Changing a minibinder against a DUF4254 domain-containing protein

An arginine stands out on the helical face of our target, a DUF4254 domain-containing protein, with a glycine a turn away, leucines nearby and more basic side chains beyond. Facing it is a minibinder of 93 residues. Every structure here, and every verdict on binding, is computed rather than measured.

Target sequence: MYLHEEGKNDPLSSEPLQQKAMEILRLVRALHDAAQADDTDLTEDTELMMEREALDILMGNALLIPGKIRANIQVEAYWLRMENAVLIKRAAMEIQSMVHQLLFRHPDWQDYADMIIEEVEQFRGLFINWVGRFDSSIDPDDGWGLFDRNT

Starting binder sequence: SVFDDDESWIDLLFVIAEAIEEKDKDIAIKAANVLIKVLKSAGYSVKVVEEIIDYLSGYLKKSEKYNKAVEDFKKTKDPEEFLEALKEVLKEL

A model of the two together, with the target as the first chain:
């Protein structure tokens, strides 16, 4: 596993997909903060513990997306870039699903949820364009057959 | 999930770096909290902290508090102590 020692010079900081990922993360952080502020009197209720777990998973997915986009610059192999892209897609889809689940118990969070869902839809559009720029001729397949469509 | 991917600490480290550059203290601390949970779950590693130091020093080399935390880690080799000190450094963004 590789880390650049100088990190500061990563070329993707201006990439529109990365900017959108950070916008999603800021919205999720705002929801996560608001949810924590409302928990002042709560006890060890099973449903509350499950909700706290869901909020932490939501936050983890939102953190993972920009990290994996940045990691993608470290690889050239098409199959590796596509594997990272699949993980990014799944994290984005999970954000939407979990935000919908949270609305069941918290209809008052509708405005936050709507903003997050809309930003993920915009992310999907940018994501399609970003994946379309991968060079499918560089190591197109790892022998498992998932991404061997370059010819 | 972040706990099912043994490379997720690298993803989180990249987010911390992005947050430092943007001076987004709240995101940096949130990412650091998740990073600590991931590393604790995997078992703390001196080697991983050394890699974290190698990467983050490019972003935090002007912070005297960060430099103190790095020097302390060189003496103690205590990953948890370093990571908690890192969170305190990030609060000053």
């Amino acid at each position: 596993m590789y880390l650049h020692e100088e990190g500061k010079n990563d070329p993707l900081s201006s990439e529109p997909l990365q900017q959108k990922a950070m916008e999603i993360l800021r919205l999720v952080r705002a929801l996560h903060d608001a949810a924590q502020a409302d928990d002042t009197d709560l006890t060890e209720d099973t449903e509350l513990m499950m909700e706290r777990e869901a909020l932490d998973i939501l936050m983890g997915n939102a953190l993972l997306i920009p990290g994996k986009i940045r990691a993608n610059i470290q690889v050239e192999a098409y199959w590796l870039r596509m594997e990272n892209a699949v993980l990014i897609k799944r994290a984005a889809m999970e954000i939407q699903s979990m935000v919908h689940q949270l609305l069941f118990r918290h209809p008052d969070w509708q405005d936050y949820a709507d903003m997050i869902i809309e930003e993920v839809e915009q992310f999907r559009g940018l994501f399609i364009n970003w994946v379309g720029r991968f060079d499918s001729s560089i190591d197109p397949d790892d022998g498992w057959g998932l991404f061997d469509r370059n010819t | 999930s972040v706990f099912d991917d043994d490379e997720s600490w690298i993803d989180l480290l990249f987010v911390i770096a992005e947050a430092i550059e943007e001076k987004d203290k709240d995101i940096a601390i949130k990412a650091a909290n998740v990073l600590i949970k991931v590393l604790k779950s995997a078992g703390y590693s001196v080697k991983v902290v050394e890699e974290i130091i190698d990467y983050l020093s490019g972003y935090l080399k002007k912070s005297e508090k960060y430099n103190k935390a790095v020097e302390d880690f060189k003496k103690t080799k205590d990953p948890e102590e370093f990571l908690e000190a890192l969170k305190e450094v990030l609060k000053e963004l």

Each variant makes one change to the running best, initially the starting binder.

Is it true that p.Asp11Tyr, in the binder's first helix, would leave binding unaffected? Prediction: No, binding would rise sharply. Aspartate lies against target Gly67 and forms a salt bridge with Lys68. Tyrosine keeps both neighbours, trades the bridge for a hydrogen bond and also reaches target Leu64 and Ala71. Glycine leaves an open patch on a helix, which a broad ring probably covers well. This change is carried forward.

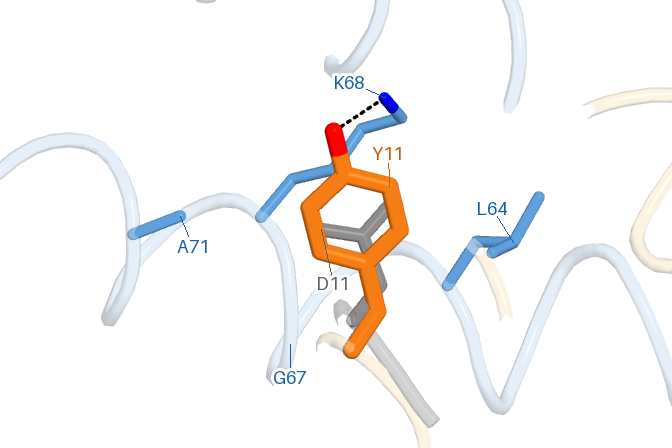
The p.Asp11Tyr change, with the old side chain gray, the new one orange, and target Leu64, Gly67, Lys68 and Ala71 blue. Each close-up shows one of several predicted models, with close polar atoms joined by dashes; some don't hold up in repeat predictions, and the text doesn't count them.

What would you expect p.Glu18Asp, further along that helix, to do to binding? Prediction: Probably weaken it greatly. Glutamate touches target Gln18 and Met22 and pairs with Arg70, despite the like charge of target Glu15 nearby. With aspartate, the binder cannot be placed reliably. The charge is the same, so the missing methylene suggests that reach matters.

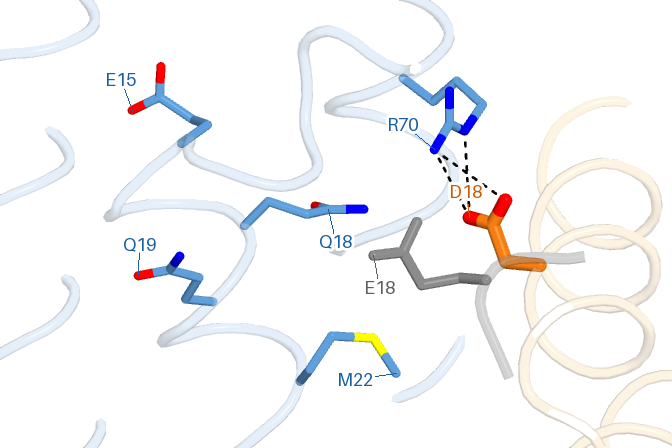
The p.Glu18Asp change beside target Glu15, Gln18, Met22 and Arg70.

Is binding impaired by p.Phe14Tyr, also in the first helix? Prediction: Yes, severely. Phenylalanine rests against target Gly67, Arg70 and Ala71. Tyrosine adds only a hydroxyl, yet no dependable arrangement of the complex emerges, leaving no new contacts to explain the loss.

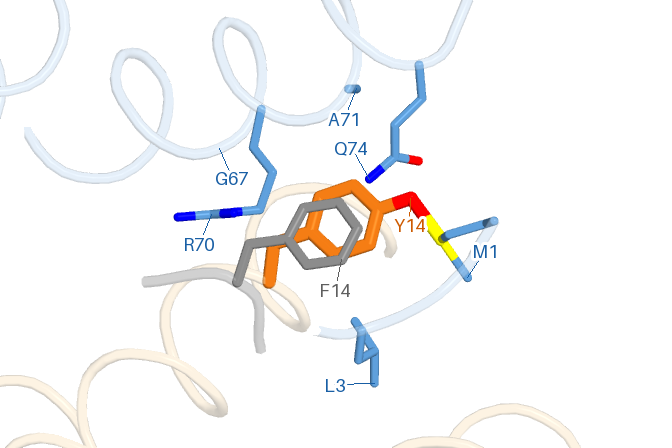
The p.Phe14Tyr change among target Gly67, Arg70, Ala71 and Gln74.

Would p.Tyr11His leave binding as it is? Prediction: No, binding would drop steeply. Histidine still meets target Leu64, Gly67 and Lys68, but loses Ala71 and the hydrogen bond to Lys68. Binder Val2 also parts from target Leu64. Like aspartate, the smaller, more polar ring seems to cover too little of this patch.

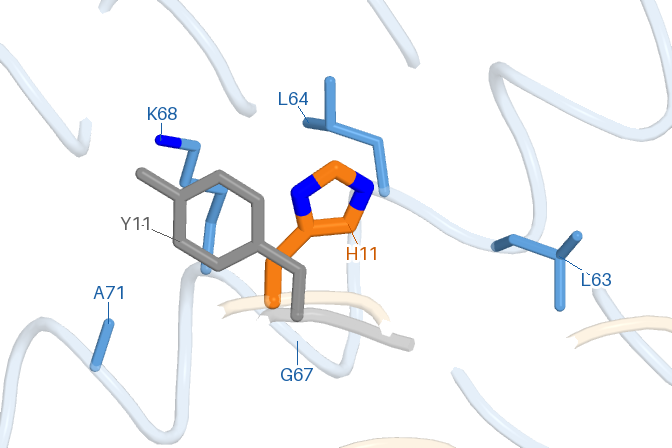
The p.Tyr11His change with target Leu64, Gly67, Lys68 and Ala71.

What, if anything, should p.Phe14Thr do to the strength of binding? Prediction: Probably reduce it greatly. A short, branched side chain replaces the ring lying over target Gly67, Arg70 and Ala71, and the binder's position becomes uncertain. Lost aromatic surface may contribute, although the tyrosine variant shows that a ring alone is no guarantee.

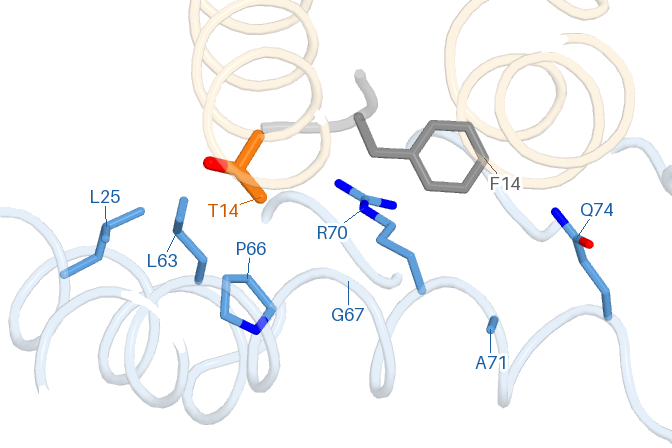
The p.Phe14Thr change near target Pro66, Gly67, Arg70 and Ala71.

Does binding suffer from p.Asp24Glu, in the loop after the binder's first helix? Prediction: Yes, badly. Aspartate forms a salt bridge with target Arg26, whereas the glutamate variant has no trustworthy placement. Since the charge is preserved, the shorter side chain may better suit the bridge or the shape of the loop.

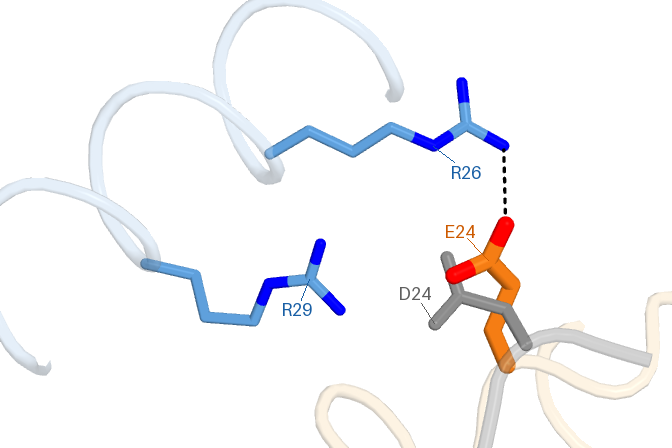
The p.Asp24Glu change beside target Arg26 and Arg29.

Is it true that p.Lys30Pro, in the binder's second helix, would make no difference? Prediction: No, binding would drop. Lysine lies along target Arg29 and Met59, hydrogen-bonds to His32 and pairs with Asp33. Proline only grazes Arg29 and Met59. The binder shifts, its Asp5 losing target Lys68 and its Tyr11 losing target Leu64, though its Asp26 gains a backbone hydrogen bond with Arg29. Proline lacks the amide hydrogen a helix uses, so local distortion is plausible.

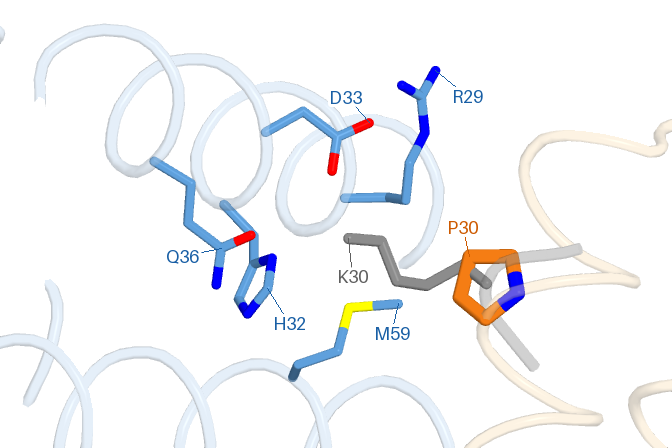
The p.Lys30Pro change with target Arg29, His32, Asp33 and Met59.

How would you expect binding to respond to p.Glu18Phe? Prediction: It would probably weaken a great deal. A ring might seem suited to target Met22, but it cannot replace glutamate's salt bridge to Arg70, and no convincing complex results. Hydrophobic bulk appears a poor substitute for that charge.

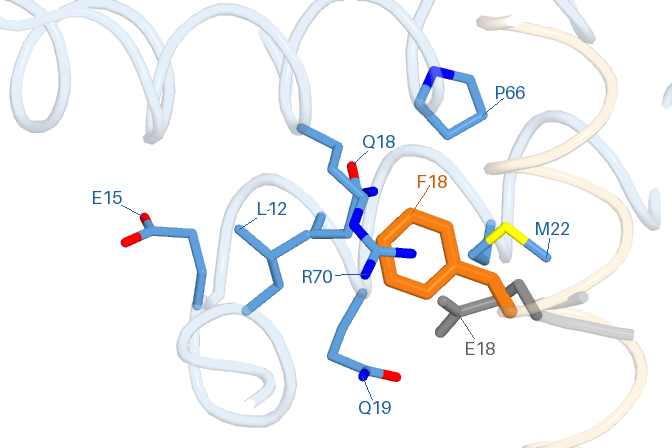
The p.Glu18Phe change among target Gln18, Met22, Pro66 and Arg70.

Is binding impaired by p.Glu18Arg? Prediction: Yes, heavily. Arginine could in principle pair with target Glu15, but it brings positive charge toward Arg70, and the binding geometry is again unresolved. Together, the replacements at this position suggest a need for both negative charge and glutamate's length.

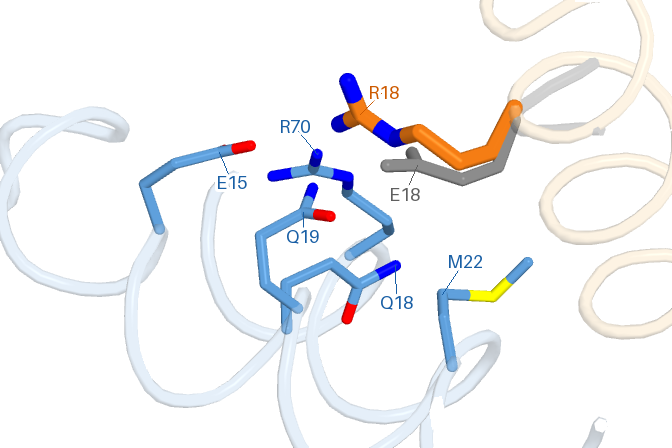
The p.Glu18Arg change, laid onto the earlier design's pose, with target Glu15, Gln18, Met22 and Arg70.

Would binding be unaffected by p.Lys30Glu? Prediction: No, binding would rise. Glutamate stays against target Arg29 and Met59 while giving up lysine's bonds to His32 and Asp33. Elsewhere, binder Phe3 gains target Leu63, and binder Asp5 loses its bridge to Lys68. An acid may suit the neighbourhood of Arg29, but it forms no salt bridge in this model, so the contacts leave the gain largely unexplained. The change joins Tyr11 in the running best.

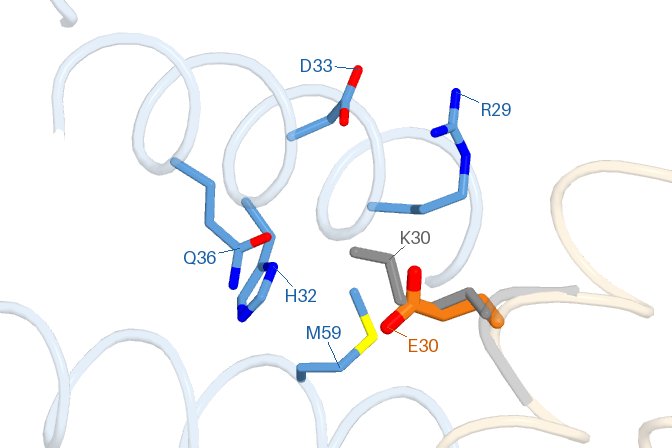
The p.Lys30Glu change beside target Arg29, His32, Asp33 and Met59.

What would p.Phe14Tyr do now that the binder carries Glu30? Prediction: Probably nothing. Here phenylalanine touches target Arg70 and Ala71, and tyrosine adds Gly67. The contacts do not reveal why the same change is so costly in the earlier design; its effect evidently depends on context. The running best keeps Phe14.

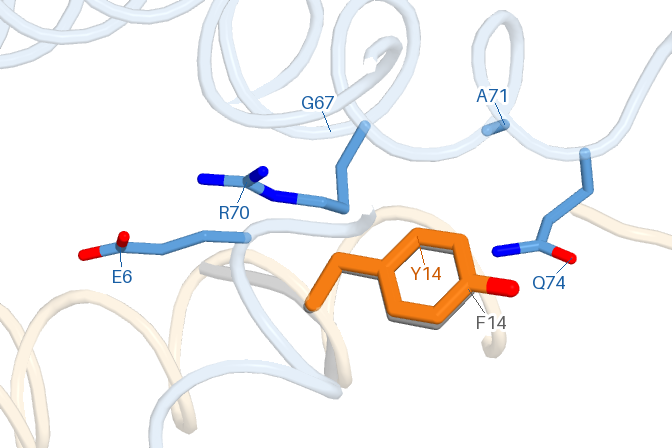
The p.Phe14Tyr change with target Glu6, Gly67, Arg70 and Ala71.

Is binding harmed by p.Glu21Lys, late in the first helix? Prediction: No, it is preserved. Glutamate has no consistent target partner in this design. Lysine sits near the like charge of target Arg70, while binder Phe14 picks up target Leu3. A flexible side chain may soften the repulsion. The change is not kept.

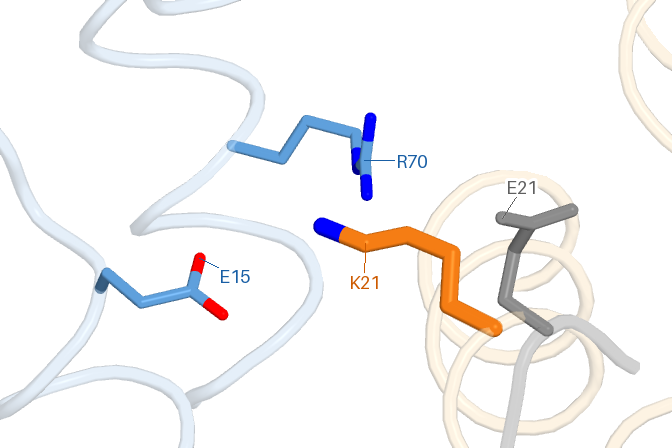
The p.Glu21Lys change near target Glu15 and Arg70.

Is it true that p.Val15Thr, midway along the first helix, would leave binding unaffected? Prediction: No, binding would rise. Valine sits against target Leu63 and Pro66. Threonine, similar in shape, retains Pro66 and hydrogen-bonds to the backbone of Leu63 and Gly67, a likely source of the gain. Other contacts adjust: binder Val2 reaches target Ile57, binder Glu22 meets Met22, binder Leu12 moves from Leu63 to Leu64, and binder Tyr11 loses its hydrogen bond to Lys68. This variant becomes the running best.

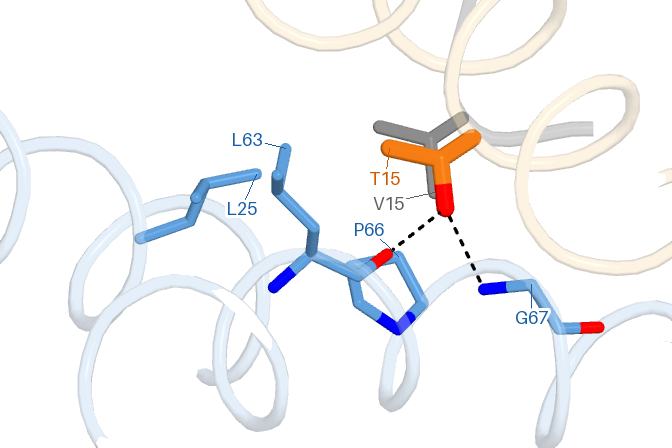
The p.Val15Thr change among target Leu25, Leu63, Pro66 and Gly67.

What effect would you expect from p.Ile27Gln, in the second helix? Prediction: Probably much weaker binding. Isoleucine nestles against target Leu25, Arg26 and Arg29, while glutamate keeps only Leu25. Binder Val2 and Phe3 lose contacts too. Arginines have hydrocarbon stems, so this charged-looking patch likely prefers a nonpolar partner at its centre.

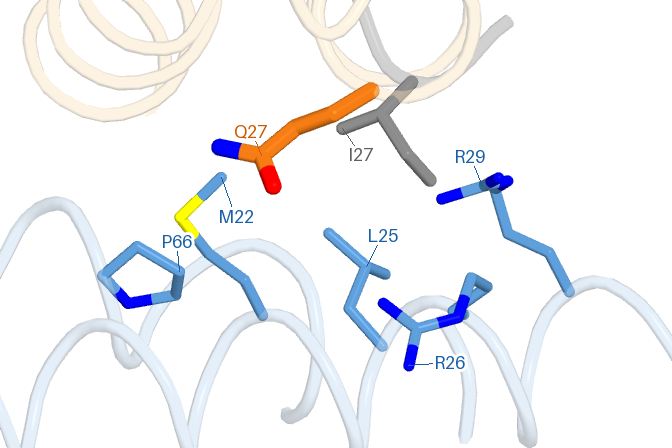
The p.Ile27Gln change beside target Leu25, Arg26 and Arg29.

Is binding impaired by p.Glu30Lys, which restores the original residue? Prediction: No, it is preserved. Glutamate now has a salt bridge with target Arg29; lysine exchanges it for bonds to His32 and Asp33, and both touch Met59. With partners of either charge available, the two may be near equivalents, and glutamate's earlier advantage does not recur alongside binder Thr15. Glu30 stays.

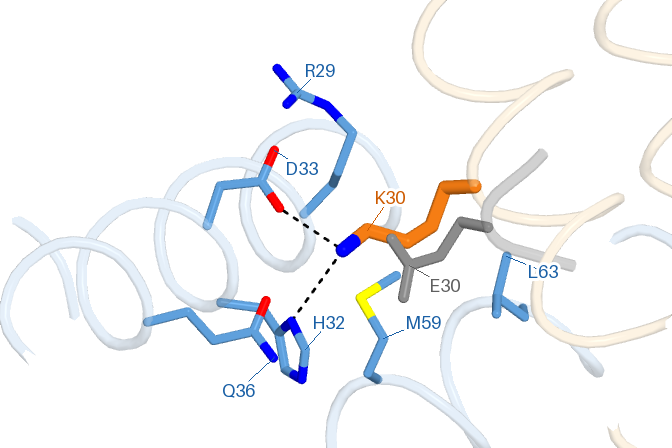
The p.Glu30Lys change with target Arg29, His32, Asp33 and Met59.

Would p.Asp26Gln, early in the second helix, leave binding unaffected? Prediction: Yes, essentially unaffected. Both side chains lie against target Arg29, and a hydrogen bond replaces the salt bridge, apparently an adequate trade. New contacts with target Met1 and Leu3 elsewhere bring no clear benefit. The running best keeps Asp26.

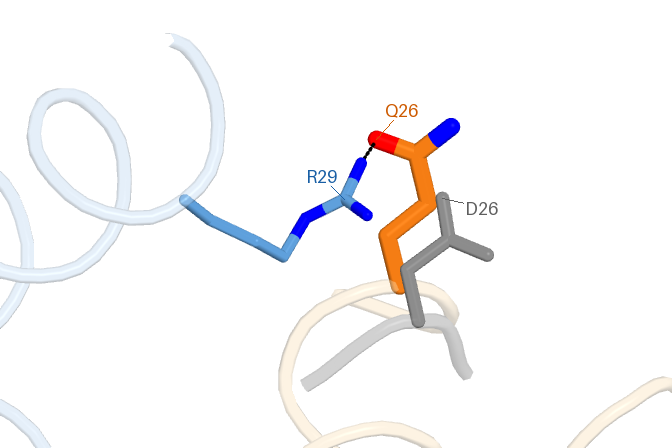
The p.Asp26Gln change beside target Arg29.

The best design overall combines p.Asp11Tyr, p.Val15Thr and p.Lys30Glu. It is predicted to bind far better than the starting binder, with a confidently modelled interface.

Final binder sequence: SVFDDDESWIYLLFTIAEAIEEKDKDIAIEAANVLIKVLKSAGYSVKVVEEIIDYLSGYLKKSEKYNKAVEDFKKTKDPEEFLEALKEVLKEL

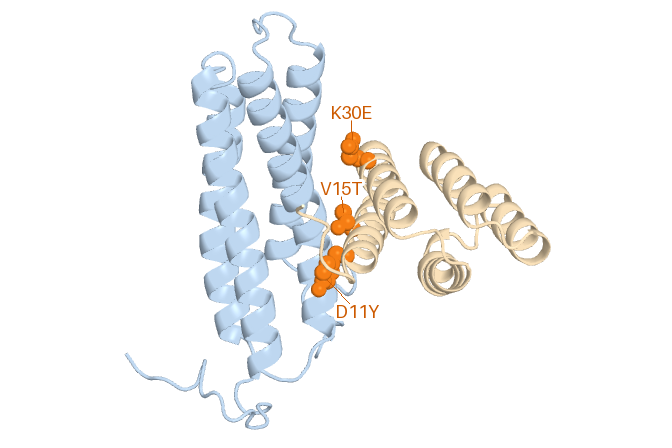
The whole final complex, with the target pale blue, the binder pale orange and the side chains that differ from the start as orange spheres.

What, then, does this target want? On the binder's first helix, the predictions favor a broad tyrosine ring at position 11 over target Gly67, a small threonine at 15 bonding to the target backbone, and glutamate at 18 reaching target Arg70. Position 14 does most consistently well as phenylalanine, with tyrosine tolerated in only one of two settings. Around target Arg26 and Arg29, they favor a short acid at binder position 24 and a hydrophobic isoleucine at 27. Binder positions 21, 26 and 30 look more forgiving of polar replacements.

The changes to avoid, by these predictions, are shrinking the side chains at 11 or 14, altering length or charge at 18, lengthening the acid at 24, putting a polar amide at 27 and placing proline in the helix at 30.